# Side-chain replacements in a minibinder against Sulfuricurvum cytochrome c

The surface that the binder covered on Sulfuricurvum cytochrome c was largely helical, with a strip of aliphatic side chains set among basic and acidic ones. The binder was a three-helix miniprotein of 70 residues.

Target sequence: MGKRFLISAIAVLTLSTAASAAGQYDLKDNMLKLNTYMKTMQAGFIEGDKQKALHAAEALGVESEKLLGNEEMMRNKLPKDKAHKARIASTSAHLIADNVEIIKTSMDNVRRDTAQNAYLDIQRACMRCHNLVRDW

Starting binder sequence: SDDELIERAFALIDELLDIAREELAHGDPDMARDILRGTARVLKKPAADDDYADRVDRVRAEIAEVRARI

Here is the predicted structure of the unmutated complex.
Amino acid sequence: MGKRFLISAIAVLTLSTAASAAGQYDLKDNMLKLNTYMKTMQAGFIEGDKQKALHAAEALGVESEKLLGNEEMMRNKLPKDKAHKARIASTSAHLIADNVEIIKTSMDNVRRDTAQNAYLDIQRACMRCHNLVRDW
Amino acid sequence: SDDELIERAFALIDELLDIAREELAHGDPDMARDILRGTARVLKKPAADDDYADRVDRVRAEIAEVRARI
């Protein structure tokens, strides 16, 4: 019994590993993940697969909040001459979350074009964030 | 609820209008224009609810005012 509880040292090593991973937050890899959710959501709309579209939309909302929703973190990651645009990123994450809610309520018994327009607004918000880091 | 989503939409609209004004002050009218287009799209949900018509009209006037400075 007591020697099984000494395996707590392995849990401490796990925490140390997690702290190291947190220090290497990779904006590019997170953007590729968000792009995968965008592609999957589009495929759901095109194929008429409601569950694919809903799952992708919800995943996009969660992941965009993690990446973009913290203004101070975004201010620290942007170049100094673009740090004032951190509010664009955090506000875009909140906009994506609101449109995910519209998609969720529009898919249940509402017109399809409302959900499609919310998807397009999510795409526009994503493109606005891309303009923060690229000329094209 | 719809009322909660509409109030979140107005809060986002206020943020977007502030950001559009800041982008104009920083000399980025193309970004300001894109943000104003997004603001108008956020307004669609509140605009569908007659209970919010007066607030919607005031937001439309604000969008037009900022757009005219571009």

Binder helix 1 laid Leu12, Leu16 and Ile19 along the target between Arg87 and Asp98, while helix 2 reached target Asp121, Arg124 and Arg128. Throughout, residues numbered above 70 belong to the target and the others to the binder.

Each step altered the best design so far, called the reference, and was compared with it. All structures and changes in binding were computed, and none was measured.

## 1. R8H and D34E

Binder Arg8 formed a salt bridge with target Asp98, as did Asp34 with Arg128. The predicted effect of R8H and D34E was to weaken binding greatly. The variant could not be placed reliably on the target. Histidine, shorter than arginine and mostly neutral, may have lost the bridge, although the replacements were not separated.

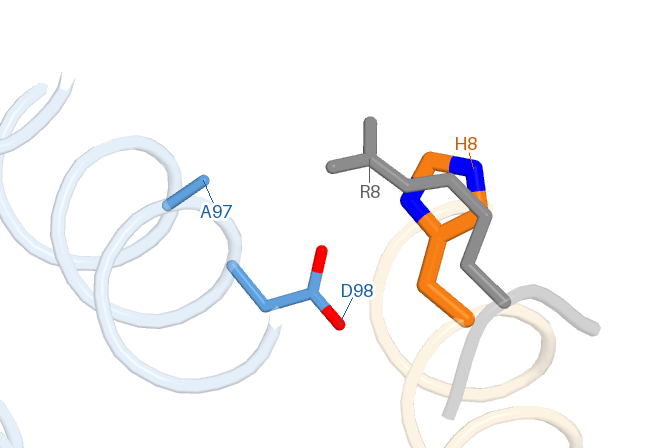
R8H near target Ala97 and Asp98, with the old side chain gray, the new one orange and target residues blue. In every panel, a dashed line is a polar contact in that particular model; some don't hold up in repeat predictions, and the text doesn't count them.

## 2. I19E, E22D and H26K

Binder Ile19 lay against target Arg87, Ile88 and Thr91, Glu22 paired with Arg87, and His26 rested on His84. According to the model, I19E, E22D and H26K together probably lowered affinity sharply. No dependable complex emerged, so contacts could not identify the cause.

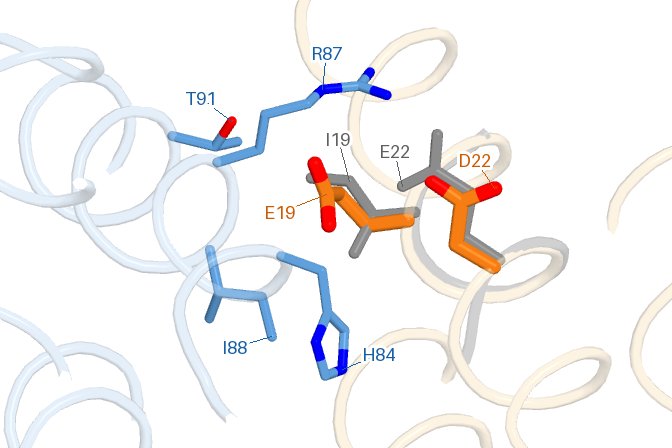
I19E and E22D, superimposed on the earlier design's pose, near target His84, Arg87, Ile88 and Thr91.

## 3. K44R and K45Y

Neither Lys44 nor Lys45, in binder helix 2, held a lasting contact. When the K44R and K45Y variant was assessed, its predicted binding was far stronger than that of the starting design, and it became the reference.

Arg44 met target Asn117 and formed a salt bridge with Asp121, Tyr45 settled against Ile102 and Thr114, and Leu5 gained contact with Glu101. The guanidinium group and aromatic ring, both broader than the lysines they replaced, plausibly anchored this end of the helix together.

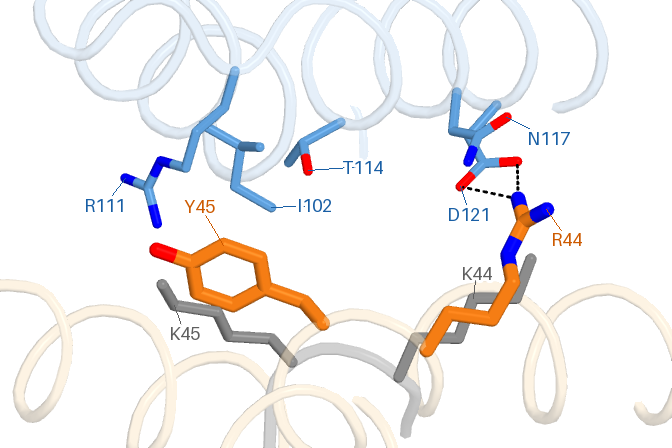
K45Y and K44R with target Ile102, Arg111, Thr114, Asn117 and Asp121.

## 4. L12Q, R44Q and Y45V

Binder Leu12 touched target Leu95, while Arg44 and Tyr45 held the contacts just described. What L12Q, R44Q and Y45V did to computed binding was to weaken it severely. The binder's position became uncertain, perhaps because a hydrophobic contact, a charge pair and an aromatic surface were disturbed at once.

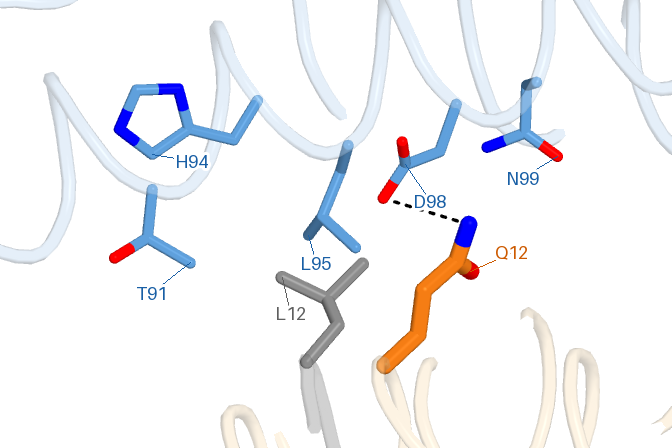
L12Q among target Thr91, His94, Leu95, Asp98 and Asn99.

## 5. L5E, H26Y and R41N

Binder Leu5 contacted target Glu101, His26 contacted His84, and Arg41 bridged to Asp121 despite lying near Arg124 and Arg128. In the model, L5E, H26Y and R41N probably reduced affinity by a wide margin. No reliable arrangement was found. Repulsion between Glu5 and Glu101 and loss of the Arg41 bridge were both possible causes.

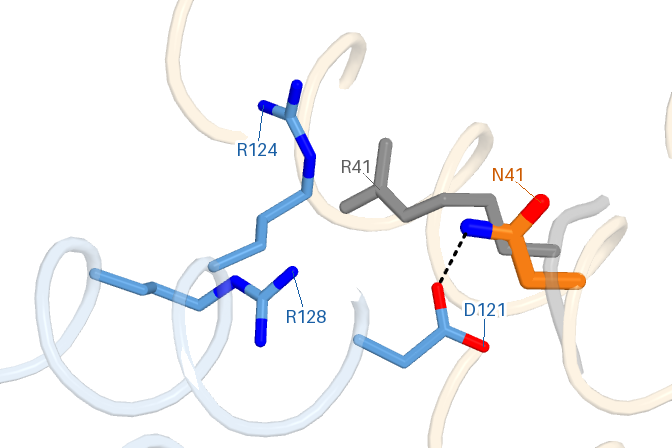
R41N beside target Asp121, Arg124 and Arg128.

## 6. D18A, G38A and R41Y

Binder Asp18 paired with target Arg87, Gly38 grazed Arg128, and Arg41 paired with Asp121. The variant carrying D18A, G38A and R41Y was predicted to bind far more weakly than the reference. Its placement was unresolved, but neither alanine nor tyrosine could have preserved the charge pairs, which may have contributed.

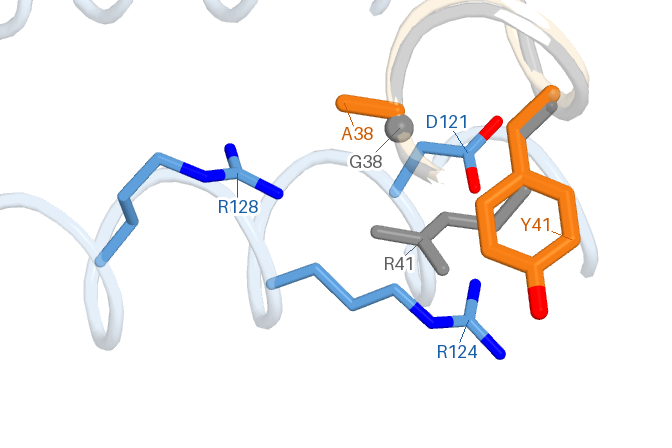
R41Y and G38A beside target Asp121, Arg124 and Arg128.

## 7. R8Y, E15R and I19V

Binder Arg8 bridged to target Asp98, Glu15 bridged to Arg87 and hydrogen-bonded to Thr91, and Ile19 covered Arg87, Ile88 and Thr91. The modelled effect of R8Y, E15R and I19V was a large loss of binding. No trustworthy complex resulted. Removing the partner of Asp98 while turning a positive charge toward Arg87 probably spoiled the electrostatic match.

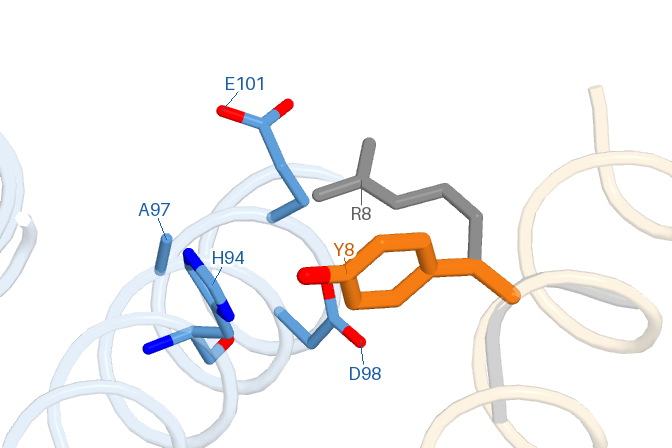
R8Y, superimposed on the earlier design's pose, near target His94, Ala97, Asp98 and Glu101.

## 8. D18F and R44L

Binder Asp18 and Arg44 formed salt bridges with target Arg87 and Asp121, respectively. By prediction, D18F and R44L probably lowered affinity. Phe18 still leaned on Arg87, but Leu44 found no stable partner, and the bridge from Glu22 to Arg87 also disappeared. Hydrophobic side chains thus seemed poor substitutes for this pair of charges.

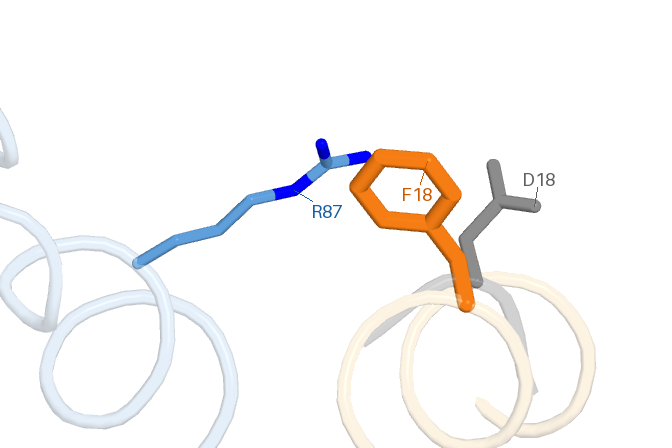
D18F beside target Arg87.

## 9. I19M and E23R

Binder Ile19 lay on target Arg87, Ile88 and Thr91, while Glu23 bridged to Lys85 and hydrogen-bonded to His84. For the I19M and E23R variant, computed binding was much weaker than that of the reference. The binder had no well-defined position. Charge reversal beside Lys85 was a likely cause, although methionine could have contributed.

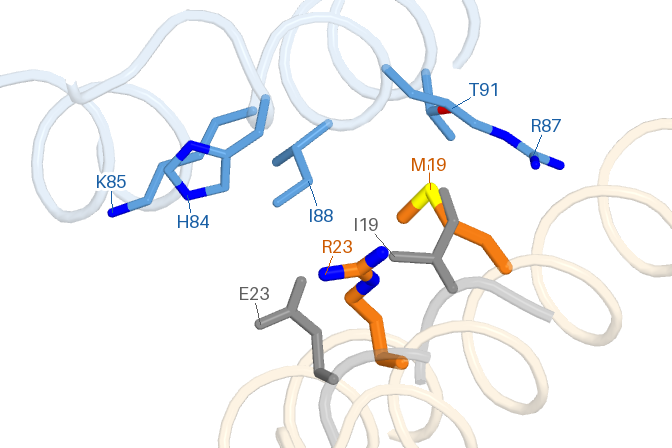
I19M and E23R with target His84, Lys85, Arg87, Ile88 and Thr91.

## 10. D18E and E22D

Binder Asp18 and Glu22 both paired with target Arg87. What D18E and E22D did to predicted binding was to strengthen it, and both were carried forward. Glu18 kept its bridge, Asp22 only brushed His84, and Glu15 gained a hydrogen bond to His94 while losing its packing against Thr91. Because charge was conserved, the gain may have come from the altered reach of the acidic groups.

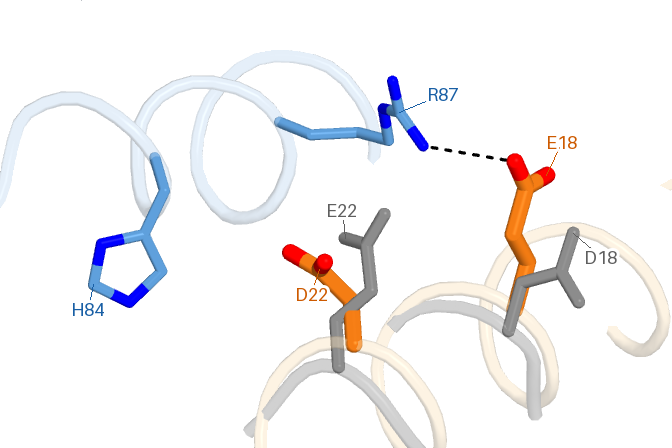
E22D and D18E near target His84 and Arg87.

## 11. E18D, I19V and G38A

Binder Glu18 bridged to target Arg87, Ile19 contacted Arg87, Ile88 and Thr91, and Gly38 skimmed Arg128. According to the model, E18D, I19V and G38A probably raised affinity, giving a new reference.

The restored Asp18 kept the bridge, Val19 touched only Arg87, and Ala38 remained marginal. Leu12 gained packing against Asp98, and Glu15 against Thr91. A smaller residue 19 may have let helix 1 settle, and alanine favors helices more than glycine does. Both I19V and G38A had appeared in unsuccessful combinations, showing how a group's result can mislead about its members.

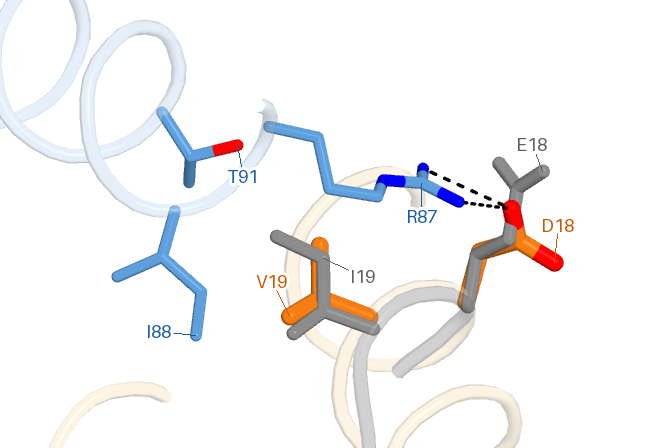
I19V and E18D near target Arg87, Ile88 and Thr91.

## 12. E23Y

Binder Glu23 paired with target Lys85 and rested on Ile88. The E23Y variant was assessed, and its predicted binding fell far below that of the reference. Tyr23 lay against His84 instead, and the bridges from Asp28 to Lys85 and Arg8 to Asp98 vanished. This single replacement suggested that an acid at position 23 helped hold the wider interface in register.

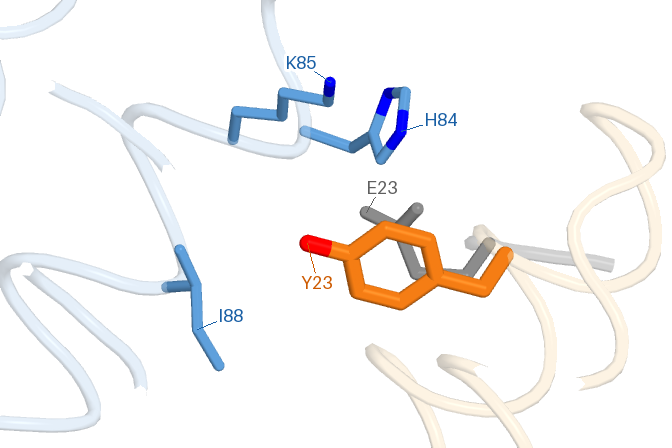
E23Y beside target His84, Lys85 and Ile88.

## 13. H26R

Binder His26 rested against target His84. The computed effect of H26R was to weaken binding. Arg26 retained that contact and added a hydrogen bond to the His84 backbone, but brought positive charge close to Lys85. The repulsion probably outweighed the new bond.

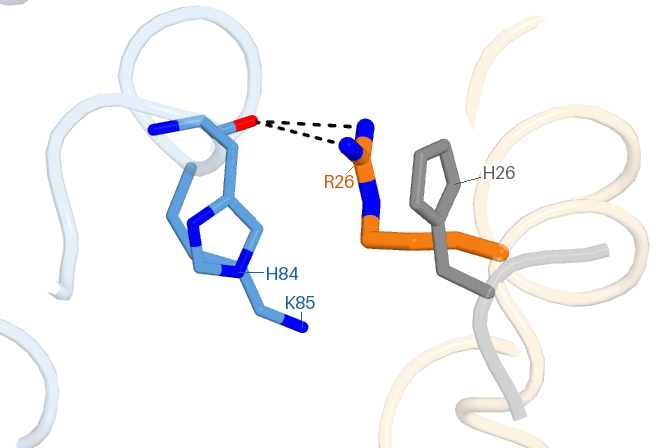
H26R beside target His84 and Lys85.

## 14. I35D and V42F

Binder Ile35 lay against target Arg128, and Val42 just reached Leu95. In the model, I35D and V42F probably cut affinity steeply. Asp35 bridged to Arg128 and Phe42 met Asp98 and Ile102, but helix 1 lost the Glu15 hydrogen bond and Leu16 packing at Thr91, along with the Glu23 bridge to Lys85. The bulky ring or the new charge may have displaced the binder.

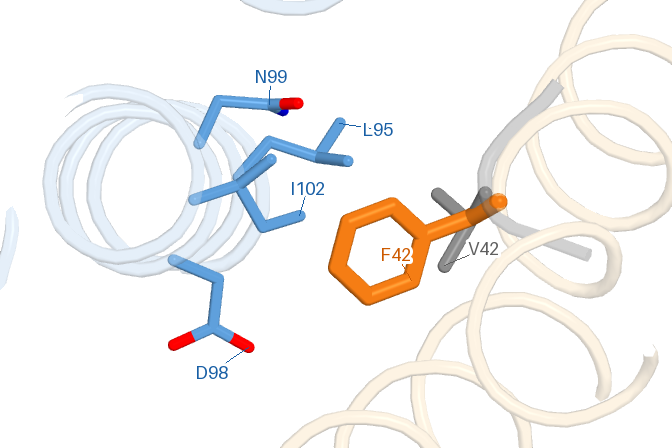
V42F among target Leu95, Asp98, Asn99 and Ile102.

## 15. D2E, A61E and E62Q

Binder Asp2 paired with target Arg111, whereas Ala61 and Glu62 in helix 3 had no persistent target contacts. Predicted binding of the D2E, A61E and E62Q variant was on par with that of the reference, which was retained. Glu2 kept the bridge and the other positions stayed unengaged, consistent with an unchanged interface.

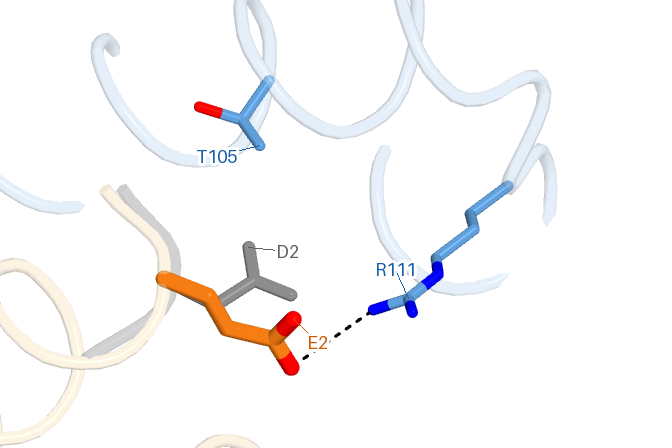
D2E near target Thr105 and Arg111.

## 16. V19E

Binder Val19 contacted target Arg87. V19E left modelled binding about as it was and was not adopted. Glu19 kept that contact, hydrogen-bonded to Thr91 and bridged to Arg128, but Glu15 and Leu16 lost their hold on Thr91. The gains and losses apparently cancelled.

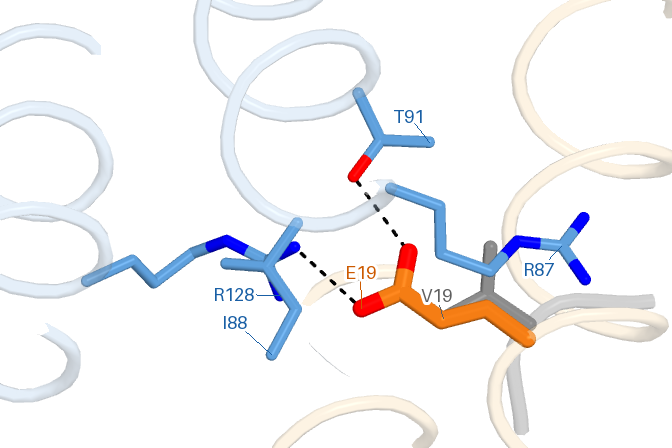
V19E with target Arg87, Ile88, Thr91 and Arg128.

## 17. V42L

Binder Val42 made only glancing contact with target Leu95. By prediction, V42L probably increased affinity, and the variant became the reference. Leu42 lightly touched both Leu95 and Ile102, while packing lapsed between Leu5 and Thr105, Glu15 and Thr91, and His26 and His84. Leucine may have filled the hydrophobic gap without the bulk of phenylalanine, although such light contacts explained the gain only partly.

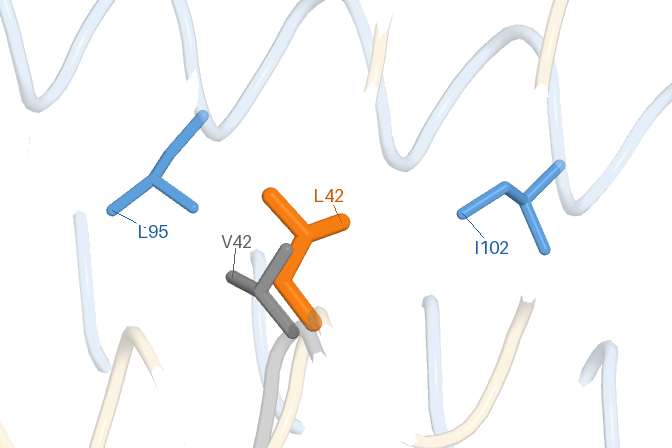
V42L beside target Leu95 and Ile102.

## 18. R8N, E23L and D34Q

Binder Arg8, Glu23 and Asp34 bridged to target Asp98, Lys85 and Arg128, respectively. With R8N, E23L and D34Q, computed binding was far weaker than that of the reference. Leu23 still lay on Ile88, but Asn8 and Gln34 scarcely reached their former partners, and Leu5, Leu16 and Ile35 lost hydrophobic contacts. Removing the charge pairs probably loosened the surrounding packing.

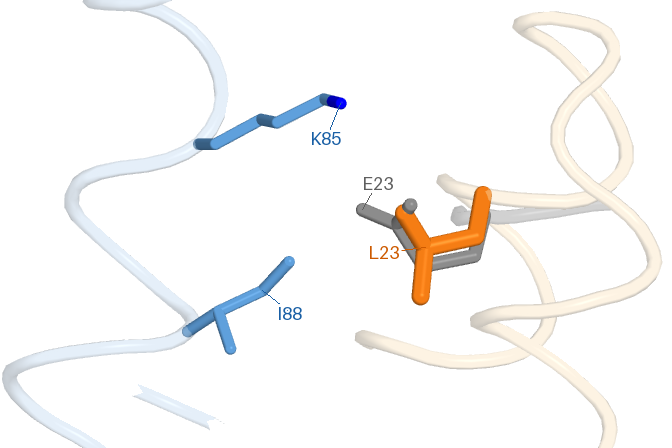
E23L beside target Lys85 and Ile88.

## 19. D2N and E23W

Binder Asp2 paired with target Arg111, and Glu23 with Lys85. The predicted effect of D2N and E23W was to weaken binding greatly. Asn2 disengaged, and although Trp23 spread over His84, Lys85 and Ile88, Asp18 and Asp28 lost their bridges. Added aromatic surface seemingly could not compensate for the missing charges.

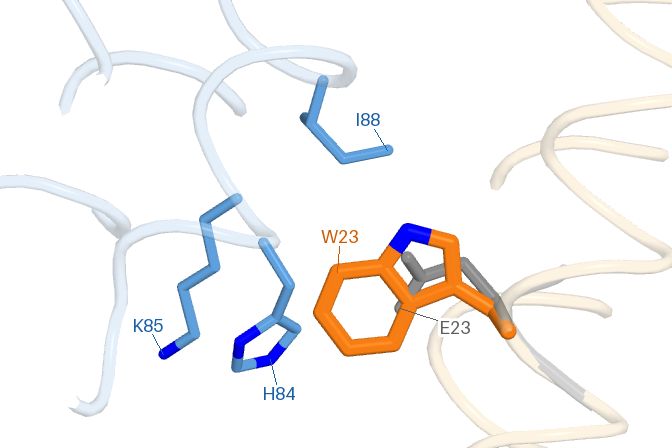
E23W beside target His84, Lys85 and Ile88.

## The final design and the preferences of the target

The best design came from step 17 and was predicted to bind far more strongly than the starting design, with a confidently modelled interface. It carried I19V, E22D, G38A, V42L, K44R and K45Y.

Final binder sequence: SDDELIERAFALIDELLDVARDELAHGDPDMARDILRATARLLRYPAADDDYADRVDRVRAEIAEVRARI

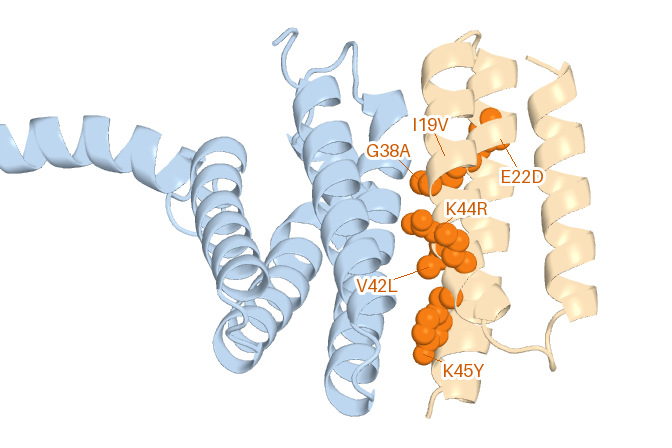
The whole final complex, with the target pale blue, the binder pale orange and side chains that differ from the start as orange spheres.

The predictions favored a binder that matched the target's charges patch by patch. Acids at binder positions 18, 22, 23 and 28 faced target Arg87 and Lys85, with Asp22 reaching Arg87 in the final model, while Asp34 met Arg128 and either acid at position 2 met Arg111. Arginines at 8 and 44 paired with target Asp98 and Asp121, and Arg41 also lay against Asp121.

Between these charges, the favored design kept nonpolar side chains at 5, 12, 16, 31 and 35, and Glu15 for hydrogen bonds to target Thr91 and His94. It placed tyrosine at 45 and leucine at 42 near target Ile102. Position 19 accepted valine or glutamate.

The predictions disfavored every variant that replaced Glu23, those that added positive charge near target Lys85 or Arg87, and combinations that traded salt bridges for neutral side chains. New local contacts were generally not favored when they came at the cost of established charge pairs.